Residue replacements in a minibinder against a Saprospiraceae hydrolase domain

The target was an AB hydrolase-1 domain-containing protein from a Saprospiraceae bacterium.

Target sequence: MILKYMGIHGPKVPDVVKGAVAVSVPCDLASSSLALDQWYNYMYTRRFRKSLRKKFEHKSVQFPGLIDMEQYDEVKTWEEFDNTFTTKVTGFKNAGEYYQQGSANNFIAGNSRPTLIINALNDPFLQEKSYPIDLCKDLPHVYLEMPKYGGHVGFWFPWFEQSYIEKRSIDFLQHMA

Starting binder sequence: QSEIVRRDGFYYRVIPFESKGKKYRAFFLQPPDPDDPDQSLEQFLFVFLHGYFVFALEEEVSN

Here is the predicted structure of the unmutated complex.
């Protein structure tokens, strides 16, 4: 994760790194897992679970005994999924540890390079805690933009047009970093 | 101008830009392709759960 990398290493980030832009970032992973469980995200969850099934099936063949695919249809929530499956390939003890170590809100205070976060207000995966207005207000290097529209950028249903993301990112990097 | 490069199992679109007389390259992480057999589970989970990102590196000056 780019925001965690930038925050953990702070001034030790190589000088060649000018800056970063992060888009559609669940700055609080726990609230985003709950949002994904909501009825209005059913189609996204269904598609994510279908794609992830293929990936976990492949991993289970590579490493017999690591993953029990018989449990795949028994887990219903994203927290259950993360406890049962995500932890097996990431090495975290449970979903709670994964969410704490994966949430950008815990790390952006250490950032020492110009960094822009673009989280659309209509992103169905993001809740209030993923718009860290107060935290970013006091940070000299971290900028938060919250456009009204844009949805969630991703590989399934990219709601931001790619040209917008590229144009805004280059503009930021040229002028702030 | 743009090109696709692979680094550490991730794909990036690379876009050059200039700022204050210096040359840079912006690396735009490409969305994972669920049908790509070369994309590992770890790479898929990383992008799926942590969002999309861009980073910029200053190019070395060539003499």
């Amino acid at each position: 994760m780019i925001l965690k990398y930038m925050g953990i290493h702070g001034p030790k980030v190589p000088d060649v790194v000018k800056g970063a832009v992060a888009v559609s970032v669940p700055c609080d992973l726990a609230s985003s897992s709950l949002a994904l469980d909501q009825w209005y995200n059913y189609m996204y969850t269904r598609r994510f679970r279908k794609s992830l099934r293929k990936k976990f099936e492949h991993k289970s063949v590579q490493f017999p005994g690591l993953i029990d695919m018989e449990q795949y249809d028994e887990v219903k929530t994203w927290e259950e999924f993360d406890n049962t499956f995500t932890t097996k390939v990431t090495g975290f003890k449970n979903a709670g540890e994964y969410y704490q170590q994966g949430s950008a809100n815990n790390f952006i205070a250490g950032n020492s390079r110009p960094t822009l976060i673009i989280n659309a207000l209509n992103d169905p995966f993001l809740q209030e805690k993923s718009y860290p207005i107060d935290l970013c207000k006091d940070l000299p290097h971290v900028y938060l933009e919250m456009p009204k529209y844009g949805g969630h950028v991703g590989f399934w249903f990219p709601w931001f047009e790619q040209s917008y993301i590229e144009k805004r990112s280059i503009d930021f990097l040229q002028h702030m970093a | 101008q743009s090109e696709i490069v692979r680094r550490d199992g991730f794909y990036y679109r690379v876009i050059p830009f200039e700022s204050k007389g210096k040359k840079y390259r912006a690396f735009f992480l490409q969305p994972p392709d669920p049908d790509d057999p070369d994309q590992s589970l770890e790479q898929f989970l990383f992008v799926f759960l942590h969002g999309y990102f861009v980073f910029a590196l200053e190019e070395e000056v060539s003499n």

All structures and binding outcomes given here are computed predictions, with no affinity measurements behind them.

1. The first design made the replacement Q39D in a binder loop, where Gln39 formed a backbone hydrogen bond with target Lys55. The bottom line was no change in predicted binding. Asp39 only grazed Lys55, while binder Glu58 gained a salt bridge to target Lys18, possibly compensating. The starting sequence remained the template, the best design so far.

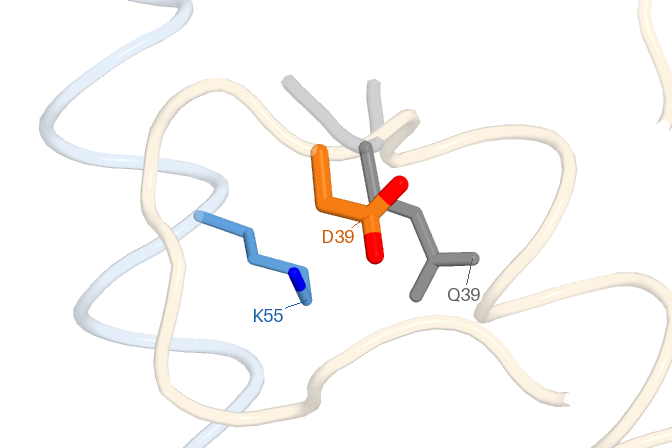
Q39D beside target Lys55, with the old side chain gray, the new one orange and target residues blue. Each close-up shows one of several predicted models, with close polar atoms joined by dashes; some don't hold up in repeat predictions, and the text doesn't count them.

2. F46H replaced a phenylalanine in the binder's helix that rested against target Met1. Put simply, the binder was predicted to hold the target more tightly. His46 kept that contact and hydrogen-bonded to the Met1 backbone, suggesting that a polar ring suited the target's N-terminus. This design became the template.

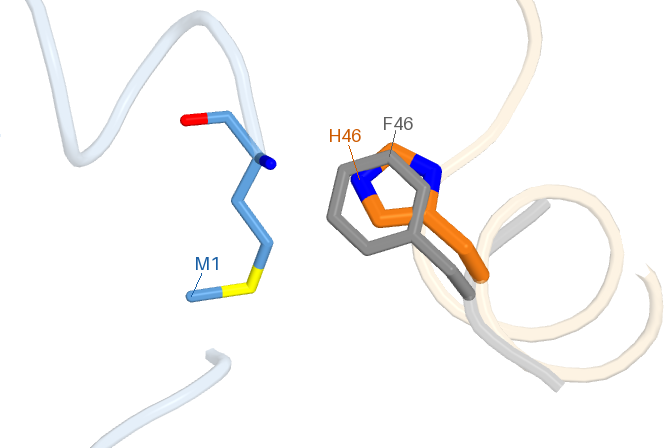
F46H beside target Met1.

3. L49V altered helical Leu49, which touched target Tyr98, and A56L altered Ala56, which paired with the backbone of target Lys18 and Gly19 and touched Leu173. The result was a worse predicted binder. Val49 exchanged Tyr98 for target Leu29, while Leu56 kept its pairing and added side-chain contact with Lys18. Lost reach at 49 or crowding at 56 could have been responsible, and neither replacement was kept.

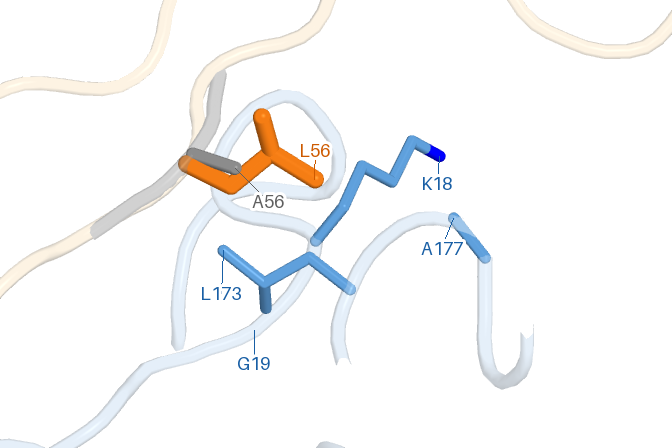
A56L with target Lys18, Gly19, Leu173 and Ala177.

4. R13H and L57F changed two strand residues: Arg13, salt-bridged to target Glu166, and Leu57, which lay against target Val16 and Val17. On balance, predicted binding was poorer, and both were discarded. Phe57 met the same valines, but His13 offered Glu166 only a hydrogen bond. Losing the charge pair was a plausible cause, although it was not tested alone.

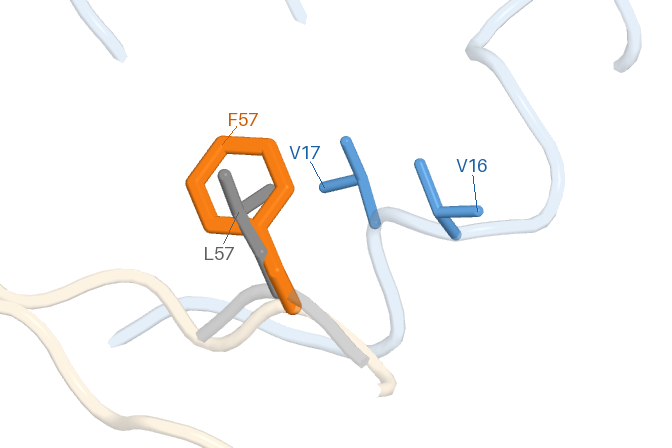
L57F with target Val16 and Val17.

5. F48V shortened the binder's helical Phe48, which contacted the target's own Phe48 and Phe155. In short, the binder was expected to stick much as before, so the template stood. Val48 merely brushed Phe155, implying that this aromatic contact was dispensable.

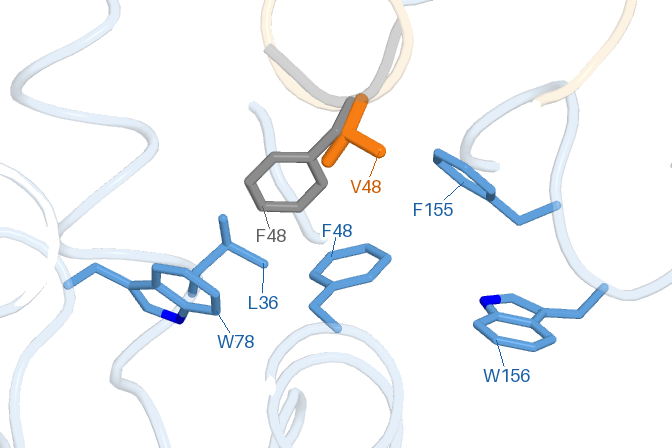
F48V among target Leu36, Phe48, Trp78, Phe155 and Trp156.

6. Q39D, at the loop residue bonded to target Lys55, was combined with F53H, at a strand residue touching target Ile2. The pair gave a better predicted binder, and both entered the template. His53 retained Ile2 and Asp39 scarcely reached Lys55, but binder Asp33, Pro37 and Asp38 newly engaged target Lys55, Lys54 and His58, respectively. Since Q39D alone had been neutral, the gain probably required His53, alone or in combination.

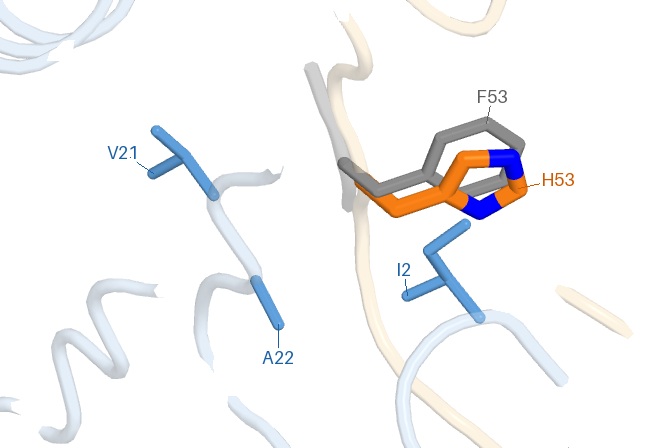
F53H with target Ile2, Val21 and Ala22.

7. H50P replaced a helical histidine that touched target Met1, Tyr98 and Gly102 and hydrogen-bonded to Tyr98. The net effect was poorer modelled binding, and the replacement was dropped. Pro50 only skimmed Met1 and target residues 24 to 26. Proline could not supply the histidine's hydrogen bond and, lacking a backbone NH, may also have distorted the helix.

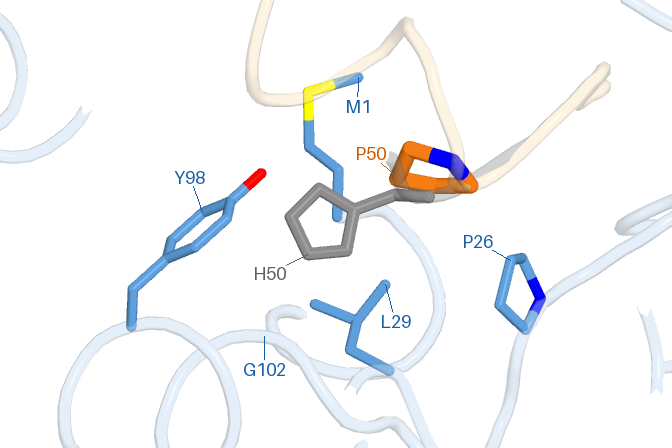
H50P with target Met1, Pro26, Leu29, Tyr98 and Gly102.

8. F28Y added a hydroxyl to a strand residue lying against target Glu166, Ser169 and Ile170. Simply put, the predicted grip stayed about the same, as did the template. Tyr28 hydrogen-bonded to the Glu166 backbone but left Ser169 and Ile170, apparently an even exchange.

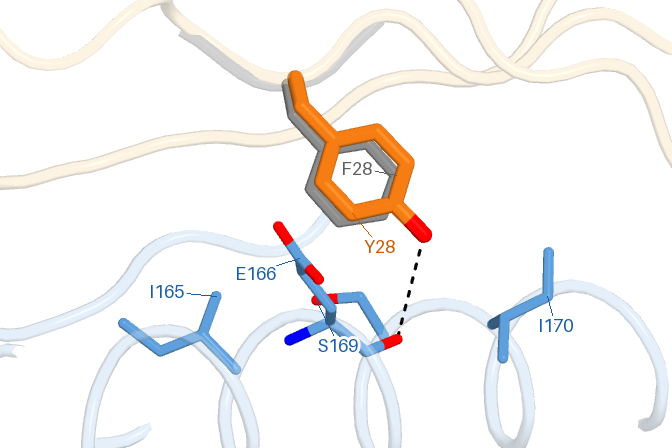
F28Y with target Ile165, Glu166, Ser169 and Ile170.

9. P37E changed loop residue Pro37, which touched target Lys54, and F55W enlarged strand residue Phe55, which touched target Ile2. Together they made a worse predicted binder and were set aside. Trp55 additionally reached target Tyr5 and Val17, but Glu37 found no stable partner, and binder Asp33 and Asp38 lost their hydrogen bonds. Removing proline may have loosened the loop, although the tryptophan could also have contributed.

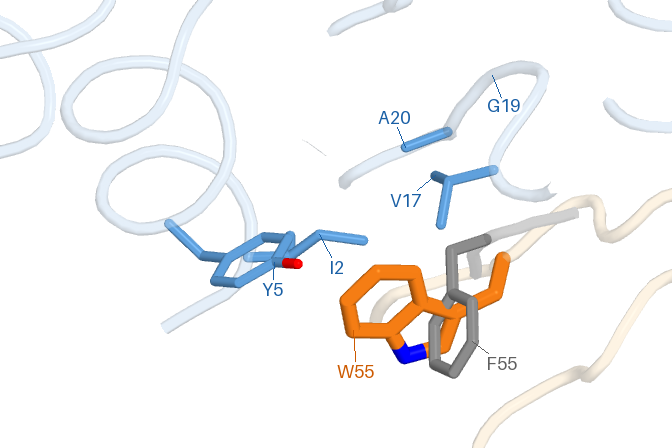
F55W with target Ile2, Tyr5, Val17, Gly19 and Ala20.

10. V54L lengthened a strand residue that paired with the backbone of target Val21 and fitted against Val21 and Ser169. The bottom line was far poorer predicted binding, and the template kept valine. Leu54 preserved the backbone pairing but lost both side-chain contacts. The site seemed to need valine's compact, beta-branched shape, which also favors strands.

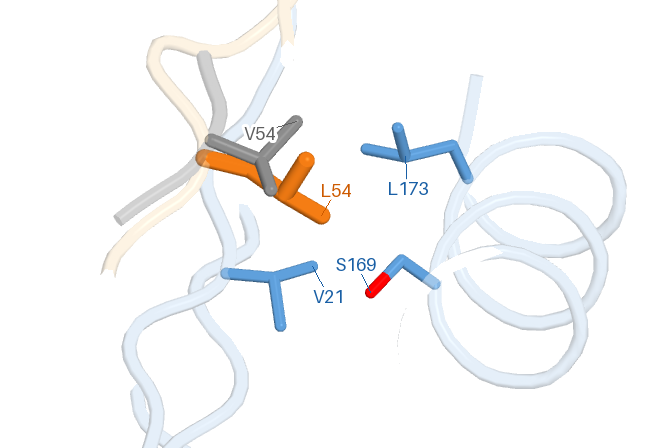
V54L with target Val21, Ser169 and Leu173.

11. L41Y replaced helical Leu41, which touched target Lys55, Phe56 and Lys59. It came with Y52D, where Tyr52 paired with the backbone of target Val23, touched Val23, Val153 and Ile165, and hydrogen-bonded to Gln162. Put plainly, this binder was predicted to stick less tightly, and it was not retained. Tyr41 left the lysines and hydrogen-bonded to target Thr86, while Asp52 abandoned Val23 for target Met1 and Ile2. Shortening the strand pairing was a likely cost, though the two effects could not be separated.

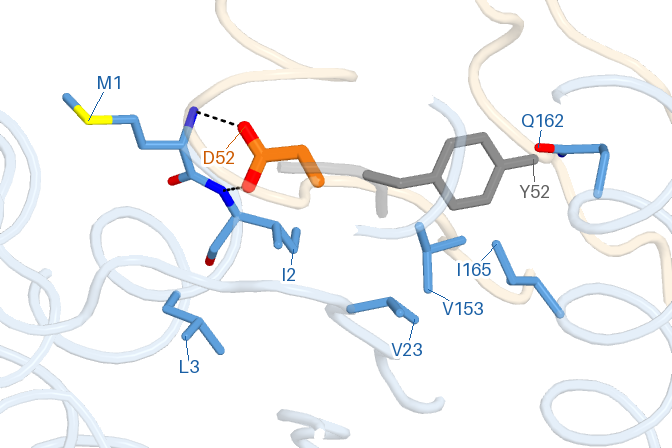
Y52D with target Met1, Ile2, Val23, Val153, Gln162 and Ile165.

12. L45F enlarged a helical leucine that contacted target Leu52, Phe81 and Val89. It brought no change in predicted binding and was not adopted. Phe45 leaned on target Thr86 instead, while binder Leu41 picked up Val89, so the helix seemed able to redistribute its hydrophobic contacts.

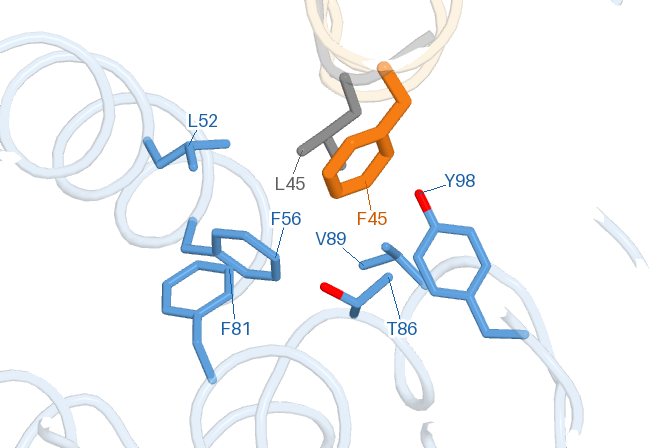
L45F with target Leu52, Phe56, Phe81, Thr86, Val89 and Tyr98.

13. E58D shortened a strand residue that touched target Val16 and paired with its backbone. Overall, modelled binding was unaffected, and the template kept glutamate. Asp58 preserved both interactions, as expected if the main chain did most of the work.

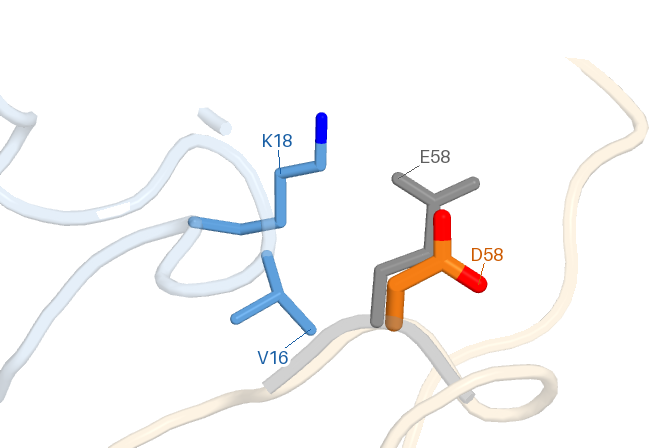
E58D with target Val16 and Lys18.

14. V54N put a polar amide in place of the valine that paired with target Val21 and touched Val21 and Ser169. In short, the binder was predicted to hold less tightly, and the design was discarded. Like leucine, Asn54 kept only the backbone pairing, reinforcing the inference that valine's shape mattered.

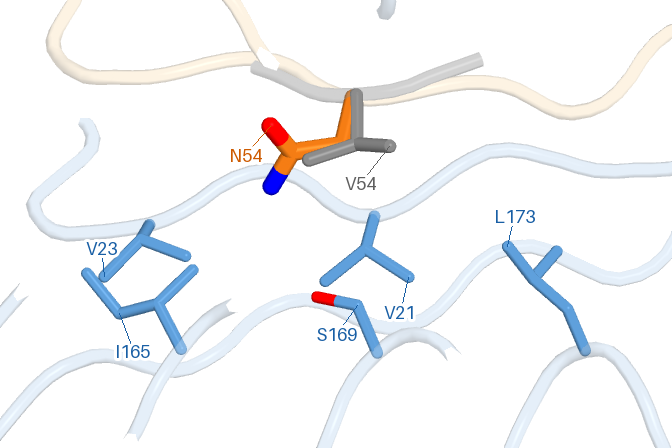
V54N with target Val21, Val23, Ile165, Ser169 and Leu173.

15. E18D altered strand residue Glu18, whose backbone bonded to target Gln174, and E42L removed the helical glutamate salt-bridged to target Lys59. The pair left predicted binding essentially unchanged and was not carried forward. Asp18 kept the backbone bond, Leu42 made no lasting contact, and binder Lys20 gained a hydrogen bond to target Ala177. The salt bridge was apparently either minor or compensated.

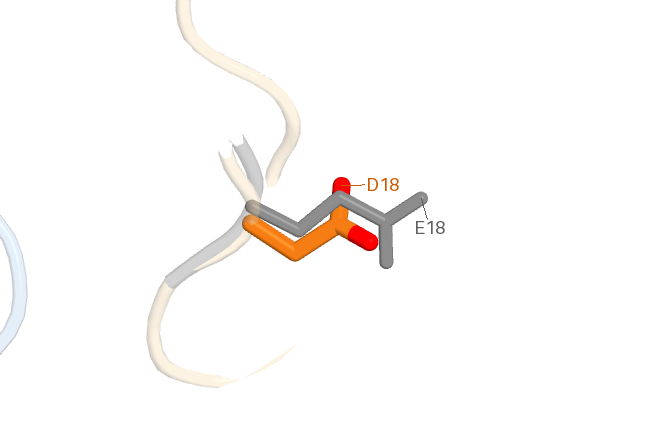
E18D, with no target residue near enough to be drawn.

16. A56Q enlarged the alanine that paired with target Lys18 and Gly19 and touched Leu173. The upshot was far poorer predicted binding, so alanine stayed. Gln56 lost the pairing and barely met target Val17 and Gly19, while binder Leu57 took over the bonding to Gly19. The long polar side chain probably did not fit beside Leu173 and displaced the strand.

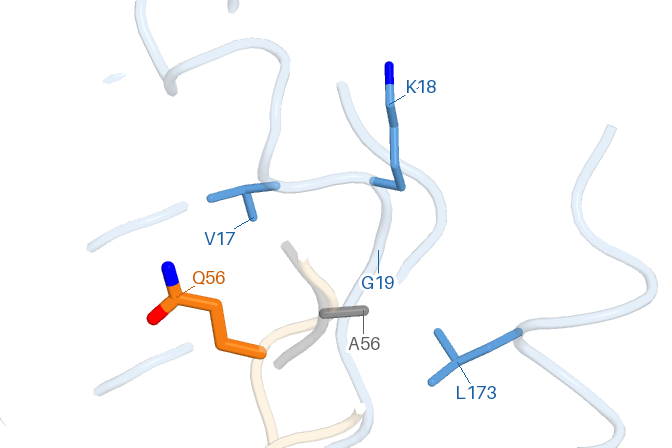
A56Q with target Val17, Lys18, Gly19 and Leu173.

17. L49R introduced a positive charge at the helical position touching target Tyr98. Put simply, the binder was predicted to stick more tightly, and this design became the template. Arg49 kept Tyr98, hydrogen-bonded to target Ser33 and formed a salt bridge with target Asp82, while binder Pro31, Pro32 and Pro34 settled against target Phe155. Arginine's length probably let it reach polar partners unavailable to leucine or valine.

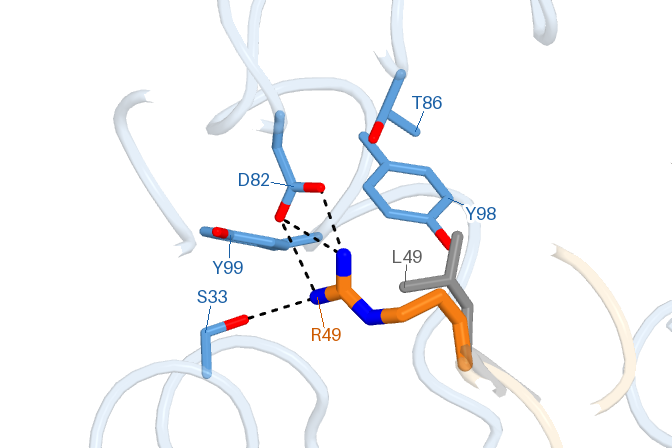
L49R with target Ser33, Asp82, Thr86, Tyr98 and Tyr99.

The best design overall carried Q39D, F46H, L49R and F53H. Its interface was modelled with confidence, and it was predicted to bind far better than the starting sequence.

Final binder sequence: QSEIVRRDGFYYRVIPFESKGKKYRAFFLQPPDPDDPDDSLEQFLHVFRHGYHVFALEEEVSN

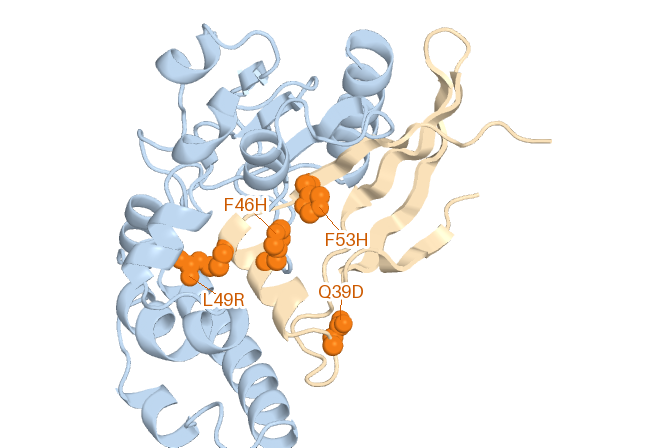
The final complex, with the target pale blue, the binder pale orange and side chains differing from the start as orange spheres.

The predictions favored a binder whose residues 52 to 58 paired as a strand with target residues 16 to 23. The clearest side-chain needs were compact, beta-branched valine at 54 and small alanine at 56. Along the binder's helix, they favored polar groups with specific target partners: histidine at 46 near Met1, long, positive arginine at 49 for Ser33 and Asp82, and histidine at 50 for Tyr98. Evidence from paired replacements, which was less certain, supported keeping binder Arg13, Pro37 and Tyr52 and using histidine at 53. Binder positions 18, 28, 39, 42, 45, 48 and 58 tolerated the changes tried. The predictions argued most directly against leucine or asparagine at 54, glutamine at 56 and proline at 50.